# Mutating a nanobody against a DUF2267 protein

The target is a bacterial DUF2267 domain-containing protein, possibly just one domain of it. The site spans its first helix, the following loop and the start of the next helix.

Target sequence: MRARQVYSRVAVEAELDTLEESRRATAAVLQALRDRLTPDEARQAAAQLPRELKELWAGGRPPMTRPLRLHRREFLERVRLDADLRSTVQAELVTDAVFAAMKEQISEGEADDIMAQLPRDLKTQWARA

Starting nanobody: QVQLVESGGGLVQAGGSLRLSCAASGRYFGRYRMGWFRQAPGKEREIVGAISAKSGSTYYADSVRGRVTISRDYAQNTVYLQMNSLKPEDTAVYYCAALGDLFDPSTIEEEDILYWGQGTQVTVSS

Predicted complex (target, then binder):
């Protein structure tokens, strides 16, 4: 699946008005997830992403040396702020769509490894996406 | 994750009519623009038409304009293609497709499609 298709799907499911808004929202979710993972797991996940999504994954804030301890509420608020979204409900929709798209790009084993590092509330959202 | 399953294809005589159905499963079906494409033997897949997610506005390719109607039933998660005055050149595999609504339907390209159905054969005999 190409990055443009990811942006189009995210825009539909989260009701975003432009592909640029969708790209920004996709980046916010990928970067929040990256920062929740150990550096080794983040590197392994990025290795399976197509080039443009890998670039979004690597962008934004400098990579962390240790995982941020983000629970679901803090995760969604960070996504909302970084993507300039109107509400945490919209951040949840974006997060669901991006998690689903990312899981299509990565192996089942990599998806399980990511899930293992998430707190229970985010783990539930990852699994359902 | 949207799955699309077409049905209603078959053999029909020239001048006849046929109604294709596309059953959709998955969340957010109502937010997707839906389209119909077809691929005749030895030809590239081409758009037949599309219906917008919100307004219900339709677009039809010139080759079928006036002979087809696209409609959707949001309660049943189904899209229909009614084809009338069928010609032998309408013989093709017909595909249901889901796509975003951020671009002009007259510029839809195959790369813009997010989900494809498996297709249903329509054969129009002379």
């Amino acid at each position: 699946m190409r990055a443009r298709q990811v942006y189009s799907r995210v825009a539909v499911e989260a009701e975003l008005d432009t592909l640029e808004e969708s790209r920004r929202a996709t980046a916010a979710v990928l970067q929040a997830l990256r920062d929740r993972l150990t550096p080794d797991e983040a590197r392994q996940a990025a290795a399976q992403l197509p080039r443009e999504l890998k670039e979004l994954w690597a962008g934004g804030r400098p990579p962390m040396t240790r995982p941020l301890r983000l629970h679901r509420r803090e995760f969604l608020e960070r996504v909302r702020l970084d993507a300039d979204l109107r509400s945490t409900v919209q951040a949840e929709l974006v997060t669901d769509a991006v998690f689903a798209a990312m899981k299509e790009q990565i192996s089942e084993g990599e998806a399980d490894d990511i899930m293992a590092q998430l707190p229970r509330d985010l783990k539930t959202q990852w699994a359902r996406a | 994750q949207v799955q699309l399953v077409e049905s209603g294809g078959g053999l029909v005589q020239a001048g006849g009519s046929l109604r294709l159905s596309c059953a959709a499963s998955g969340r957010y079906f109502g937010r997707y623009r839906m389209g119909w494409f077809r691929q005749a033997p030895g030809k590239e897949r081409e758009i037949v038409g599309a219906i917008s997610a919100k307004s219900g506005s339709t677009y039809y390719a010139d080759s079928v304009r006036g002979r087809v109607t696209i409609s959707r039933d949001y309660a049943q998660n189904t899209v229909y293609l009614q084809m009338n005055s069928l010609k032998p050149e309408d013989t093709a595999v017909y595909y249901c497709a889901a796509l975003g609504d951020l671009f002009d339907p007259s510029t839809i390209e195959e790369e813009d499609i997010l989900y494809w159905g498996q297709g249903t054969q329509v054969t129009v005999s002379s």

All structures and binding effects here are computed, and none has been measured. Numbering is sequential along each chain, without an antibody scheme. The binder engages through its CDR1 and CDR3 loops. Each trial mutates the best design so far, called the parent.

## Trial 1: Arg31Ile

Arg31, in the binder's CDR1, packs on target Val12 and Glu15, forms a salt bridge with Glu15 and hydrogen-bonds to Glu13's backbone. Is Arg31Ile predicted to be favourable or unfavourable for binding?

Result: Unfavourable, and the parent stays. No reliable pose emerges, plausibly because isoleucine can supply neither polar interaction.

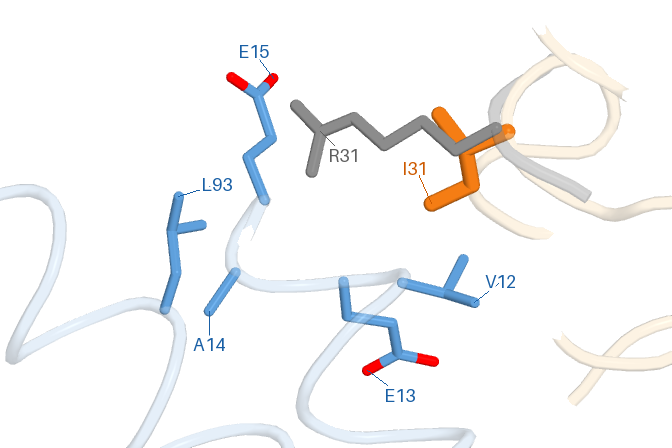
Arg31Ile near target Val12, Glu13 and Glu15, with the old side chain gray, the new one orange and target residues blue. These views use one predicted model apiece and draw its polar contacts as dashes; the text goes by what most predictions agree on, which may be fewer bonds.

## Trial 2: Arg31His + Gly100Leu

Binder Arg31 pairs with target Glu15, while Gly100 in CDR3 grazes target Ser8 and Val12. My colleague expects Arg31His + Gly100Leu to bind more poorly. Do the predictions agree?

Result: Yes, so the parent stays. The pose is uncertain. Histidine is shorter and mostly uncharged, and leucine may crowd the helix, but their effects cannot be separated.

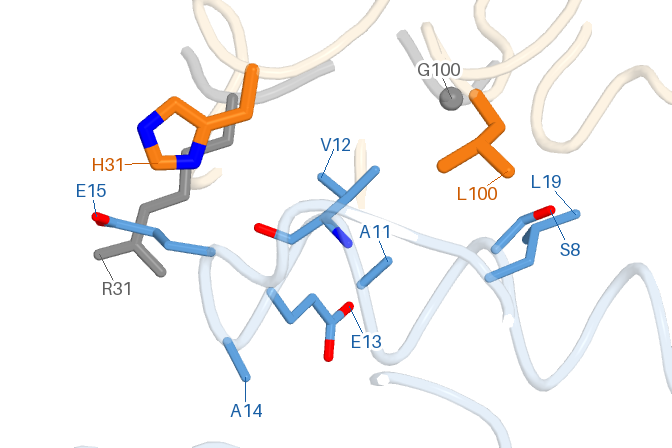
Arg31His + Gly100Leu near target Ser8, Val12 and Glu15.

## Trial 3: Pro105Leu

Binder Pro105, in CDR3, makes no lasting target contact. With Pro105Leu, would you predict a stronger or weaker binder?

Result: Stronger, and it becomes the parent. Leu105 makes no lasting contact either, but binder Tyr28 gains a hydrogen bond to target Asp96, Lys54 a salt bridge to target Glu15, and Glu111 packing on target Arg2. Removing proline's backbone constraint may let the loop settle differently.

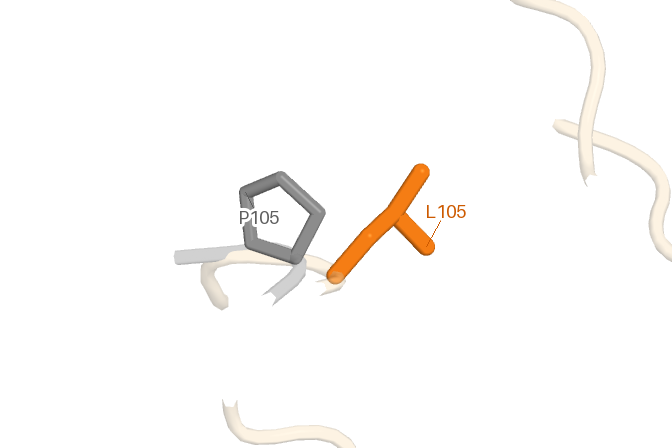
Pro105Leu, with no target residue close enough to draw.

## Trial 4: Phe103Arg

Binder Phe103, also in CDR3, has no consistent target contact. Before Phe103Arg goes on the order sheet, is it predicted to hurt binding?

Result: Yes, and the parent stays. In this pose Arg103 lies near target Arg4, suggesting charge repulsion. The binder's contacts with target Asp96 through Tyr28 and Arg2 through Glu111 disappear.

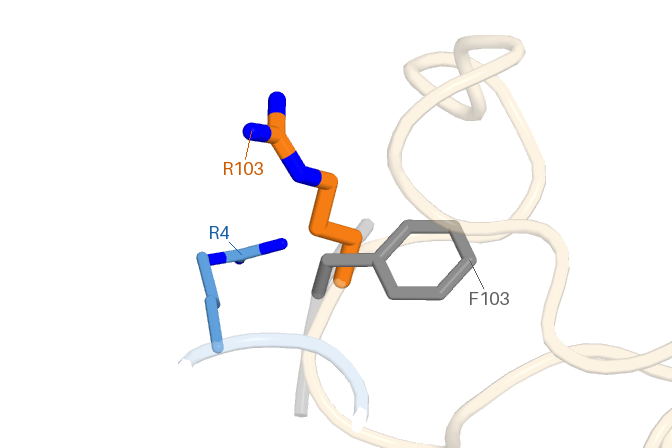
Phe103Arg near target Arg4.

## Trial 5: Tyr28Asp + Tyr32Leu

In CDR1, binder Tyr28 packs on target Glu13 and Leu93 and hydrogen-bonds to Asp96. Binder Tyr32 packs on target Val12 and Glu13, hydrogen-bonding to the latter. Is Tyr28Asp + Tyr32Leu expected to be favourable or unfavourable?

Result: Unfavourable, so neither mutation is kept. The pose shifts, both new residues pack on target Val12, and both tyrosine hydrogen bonds vanish. Asp28 sits near target Glu15, a possible source of repulsion, though neither mutation is isolated.

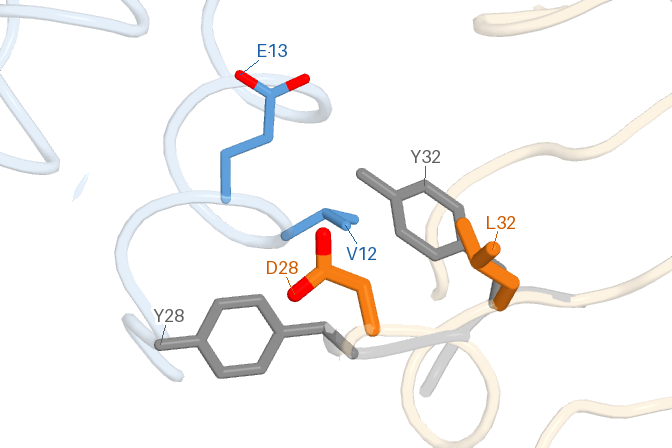
Tyr28Asp + Tyr32Leu near target Val12 and Glu13, with the old binder laid onto the new pose.

## Trial 6: Ile113His

Binder Ile113, in CDR3, hydrogen-bonds through its backbone to target Gln5. Is my colleague right to expect weaker binding from Ile113His?

Result: Yes, predicted binding is far weaker, with no dependable pose, and the parent stays. A backbone contact does not explain this, though isoleucine might support the loop's shape.

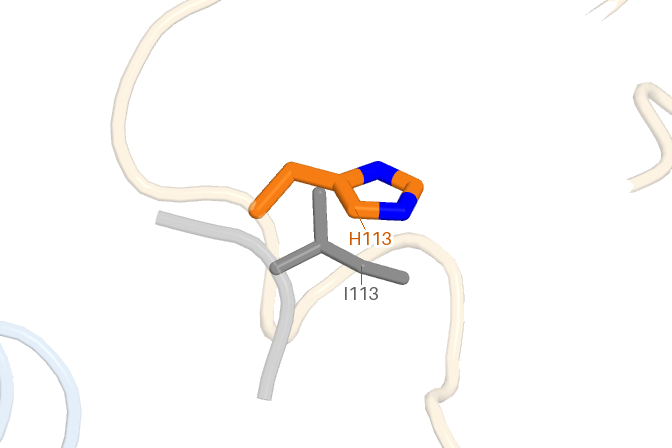
Ile113His, with no target residue within drawing range.

## Trial 7: Tyr32Leu + Phe103Arg

Binder Tyr32 touches target Val12 and Glu13, while Phe103 has no regular target partner. Would Tyr32Leu + Phe103Arg give a stronger or weaker predicted binder?

Result: Stronger, and both enter the parent. The pose shifts, with Leu32 packing on target Val12. Arg103 packs on target Thr18 and makes a salt bridge and a backbone-to-backbone hydrogen bond with Asp17. Binder Gly100 gains a backbone hydrogen bond to target Ser8. Since Phe103Arg alone scores worse, the smaller Leu32 probably permits a pose that offers arginine an acidic partner.

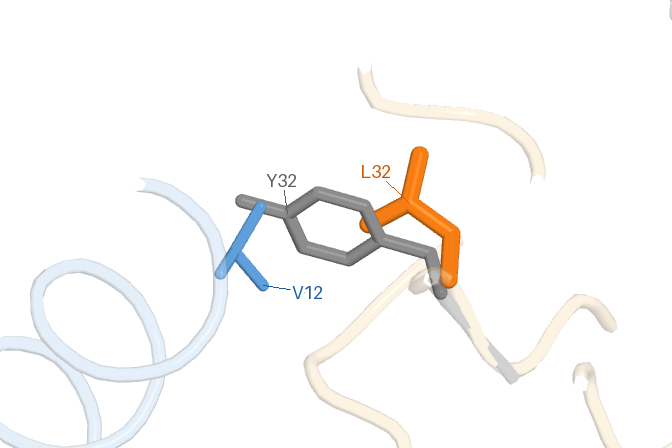
Tyr32Leu near target Val12, with the old binder overlaid on the new pose.

## Trial 8: Gly100Val + Asp112Ser

Binder Gly100 hydrogen-bonds to target Ser8, and Asp112 in CDR3 forms a salt bridge with target Arg4. Before I order Gly100Val + Asp112Ser, should I expect binding to suffer?

Result: Yes, the predicted loss is large, and the parent stays. No pose can be trusted. The missing charge, valine's branched bulk or both could be responsible.

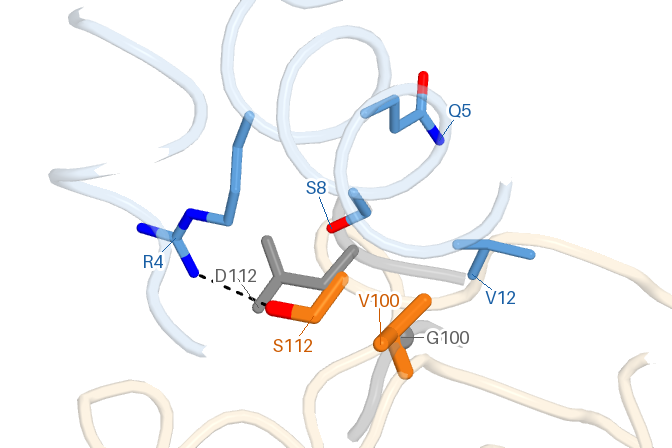
Gly100Val + Asp112Ser near target Arg4, Gln5, Ser8 and Val12.

## Trial 9: Asp112Thr

Binder Asp112 pairs with target Arg4. Is Asp112Thr predicted to be favourable or unfavourable?

Result: Strongly unfavourable, so the parent stays. Thr112 only brushes target Gln5. A neutral hydroxyl apparently cannot replace the salt bridge, which may also account for trial 8.

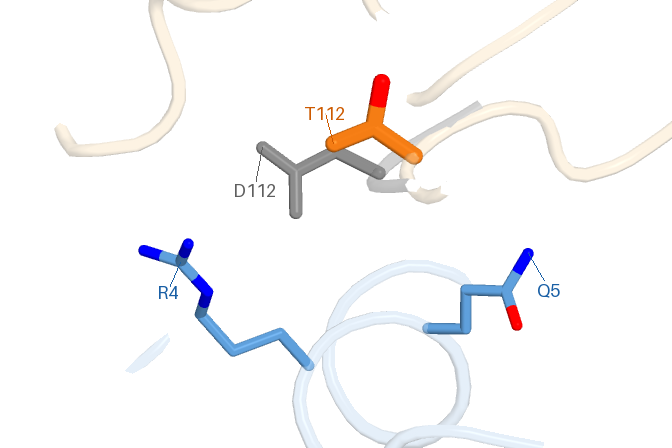
Asp112Thr near target Arg4 and Gln5.

## Trial 10: Leu102Phe

Binder Leu102, in CDR3, packs on target Ser8, Ala11, Asp17, Thr18 and Leu19. My colleague expects Leu102Phe to bind more poorly. Would you agree?

Result: Yes, predicted binding is much poorer, and the parent stays. Phe102 keeps only target Ser8, Ala11 and Leu19, and binder Leu105 loses the contact it has acquired with target Leu19. The rigid ring seems to seat poorly in this parent.

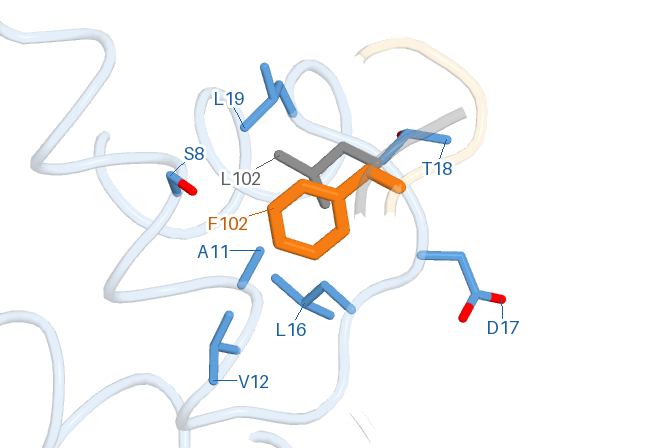
Leu102Phe near target Ser8, Ala11, Asp17, Thr18 and Leu19.

## Trial 11: Arg31Glu

Binder Arg31 now hydrogen-bonds to target Val12's backbone, while still packing and pairing with Glu15. Would you predict Arg31Glu to be stronger or weaker?

Result: Far weaker, with no credible pose, so the parent stays. Glutamate would presumably repel target Glu15. All three replacements tried here give up arginine's long, positive side chain.

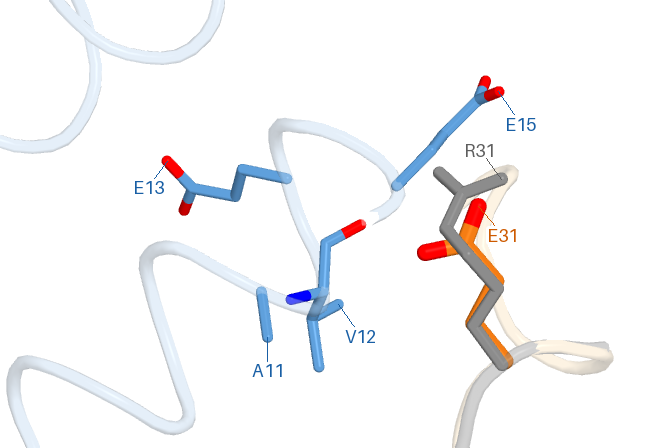
Arg31Glu near target Val12 and Glu15, with the variant laid onto the parent's pose.

## Trial 12: Gly100Ala + Leu102Phe

Binder Gly100 hydrogen-bonds to target Ser8, and Leu102 packs between the target's first helix and Leu19. Before I order Gly100Ala + Leu102Phe, is it expected to hurt binding?

Result: No, it is predicted to help and becomes the parent. Ala100 keeps the backbone bond and adds packing on target Ser8. Phe102 touches target Tyr7, Ser8, Ala11, Thr18, Leu19 and Ser22. Against trial 10, alanine is the only difference, so its methyl group may steady the loop and seat the ring.

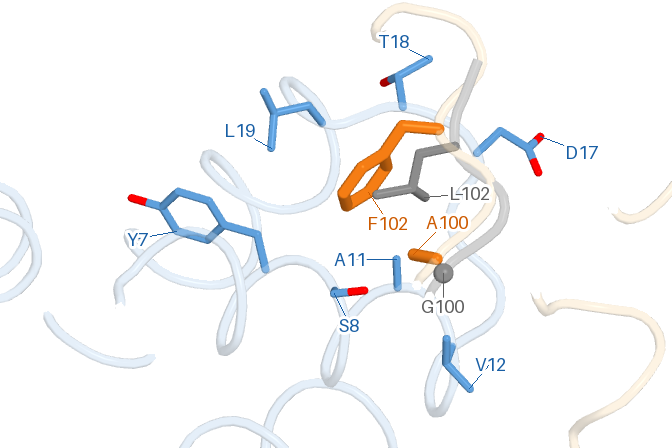
Gly100Ala + Leu102Phe near target Tyr7, Ser8, Ala11, Thr18 and Leu19.

## Trial 13: Ala100Trp

Binder Ala100 packs on target Ser8 and hydrogen-bonds to it. Is Ala100Trp expected to be favourable or unfavourable?

Result: Very unfavourable, and the parent stays. Trp100 spreads over target Ser8, Ala11, Val12 and Asp17 through Leu19, but the backbone bond disappears and the pose shifts. Binder Arg31 loses its salt bridge to target Glu15, and Phe102 leaves target Tyr7. The bulk probably displaces better interactions.

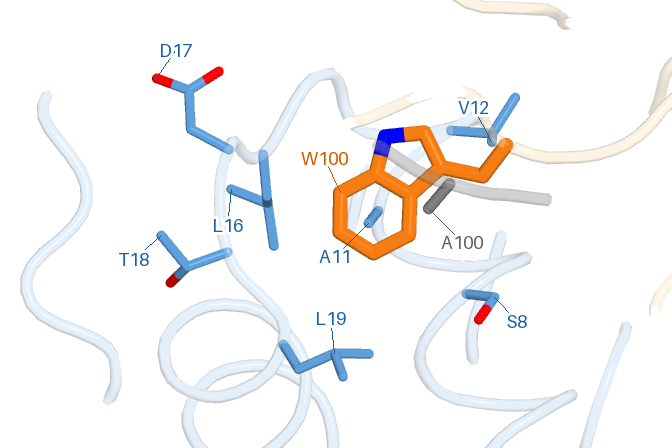
Ala100Trp near target Ser8, Ala11, Val12 and Leu19.

## Trial 14: Leu114Ser

Binder Leu114, in CDR3, packs on target Ser8 and Arg9. Do the predictions support my colleague's view that Leu114Ser binds more poorly?

Result: No, predicted binding is stronger, and this becomes the parent. Ser114 packs on target Gln5 and hydrogen-bonds to Ser8. Binder Tyr115 gains packing on target Arg9, and Tyr28 a hydrogen bond to target Glu13. A small hydroxyl side chain seems to suit this polar helix face.

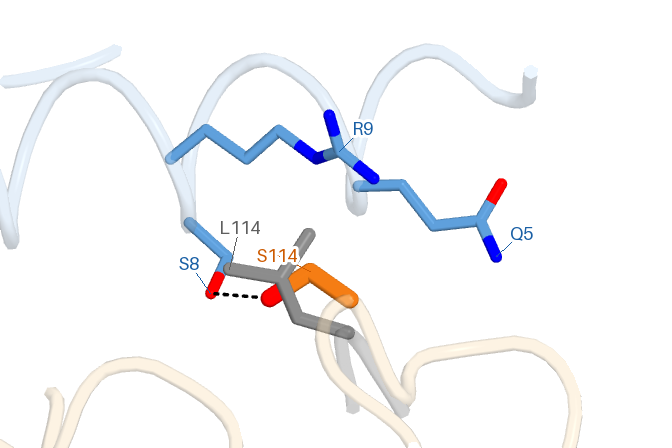
Leu114Ser near target Gln5, Ser8 and Arg9.

## Trial 15: Phe102Val + Ser114Asn

Binder Phe102 packs against both target helices at the site, and Ser114 touches target Gln5 and Ser8. Would Phe102Val + Ser114Asn give a stronger or weaker predicted binder?

Result: Much weaker, so the parent stays. Val102 reaches only target Asp17, Thr18 and Leu19. Asn114 keeps the bond to target Ser8 and adds one to Gln5's backbone. Lost packing at 102 is the likelier cause, although neither mutation is tested alone.

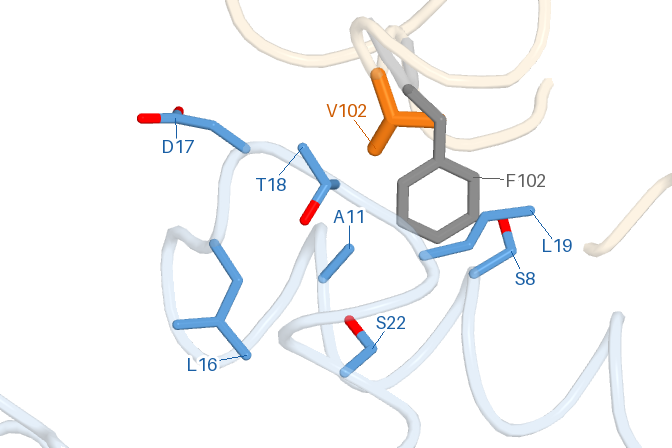
Phe102Val near target Ser8, Ala11, Asp17, Thr18, Leu19 and Ser22.

## What the predictions favour

The best design comes from trial 14 and carries Tyr32Leu + Gly100Ala + Leu102Phe + Phe103Arg + Pro105Leu + Leu114Ser. It is predicted to bind far better than the start, with a confidently modelled interface.

Final sequence: QVQLVESGGGLVQAGGSLRLSCAASGRYFGRLRMGWFRQAPGKEREIVGAISAKSGSTYYADSVRGRVTISRDYAQNTVYLQMNSLKPEDTAVYYCAALADFRDLSTIEEEDISYWGQGTQVTVSS

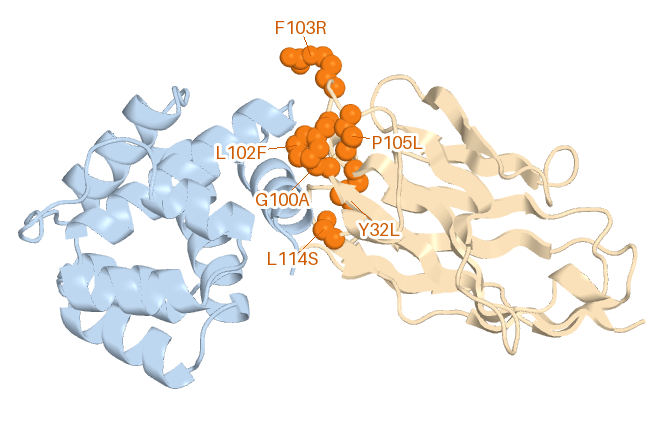
The final complex, with the target pale blue, the binder pale orange and side chains that differ from the start as orange spheres.

The predictions favour two charge anchors: binder Arg31 against target Glu15, and binder Asp112 against target Arg4. Between them, they favour an aromatic Phe102 packed among target Tyr7, Ala11 and Leu19, provided it is accompanied by the small Ala100 beside target Ser8.

Hydrophobic Leu32 on target Val12 works together with binder Arg103 at target Asp17. A small, polar Ser114 suits target Ser8, while binder Tyr28 hydrogen-bonds to target Glu13. Leucine is preferred to proline at binder position 105, apparently indirectly.

The predictions argue against removing either anchor's charge, placing like charges together, adding bulk at binder position 100 or swapping Ile113 for histidine. They also favour judging mutations in combination, since a side chain that fails alone can help with the right partner.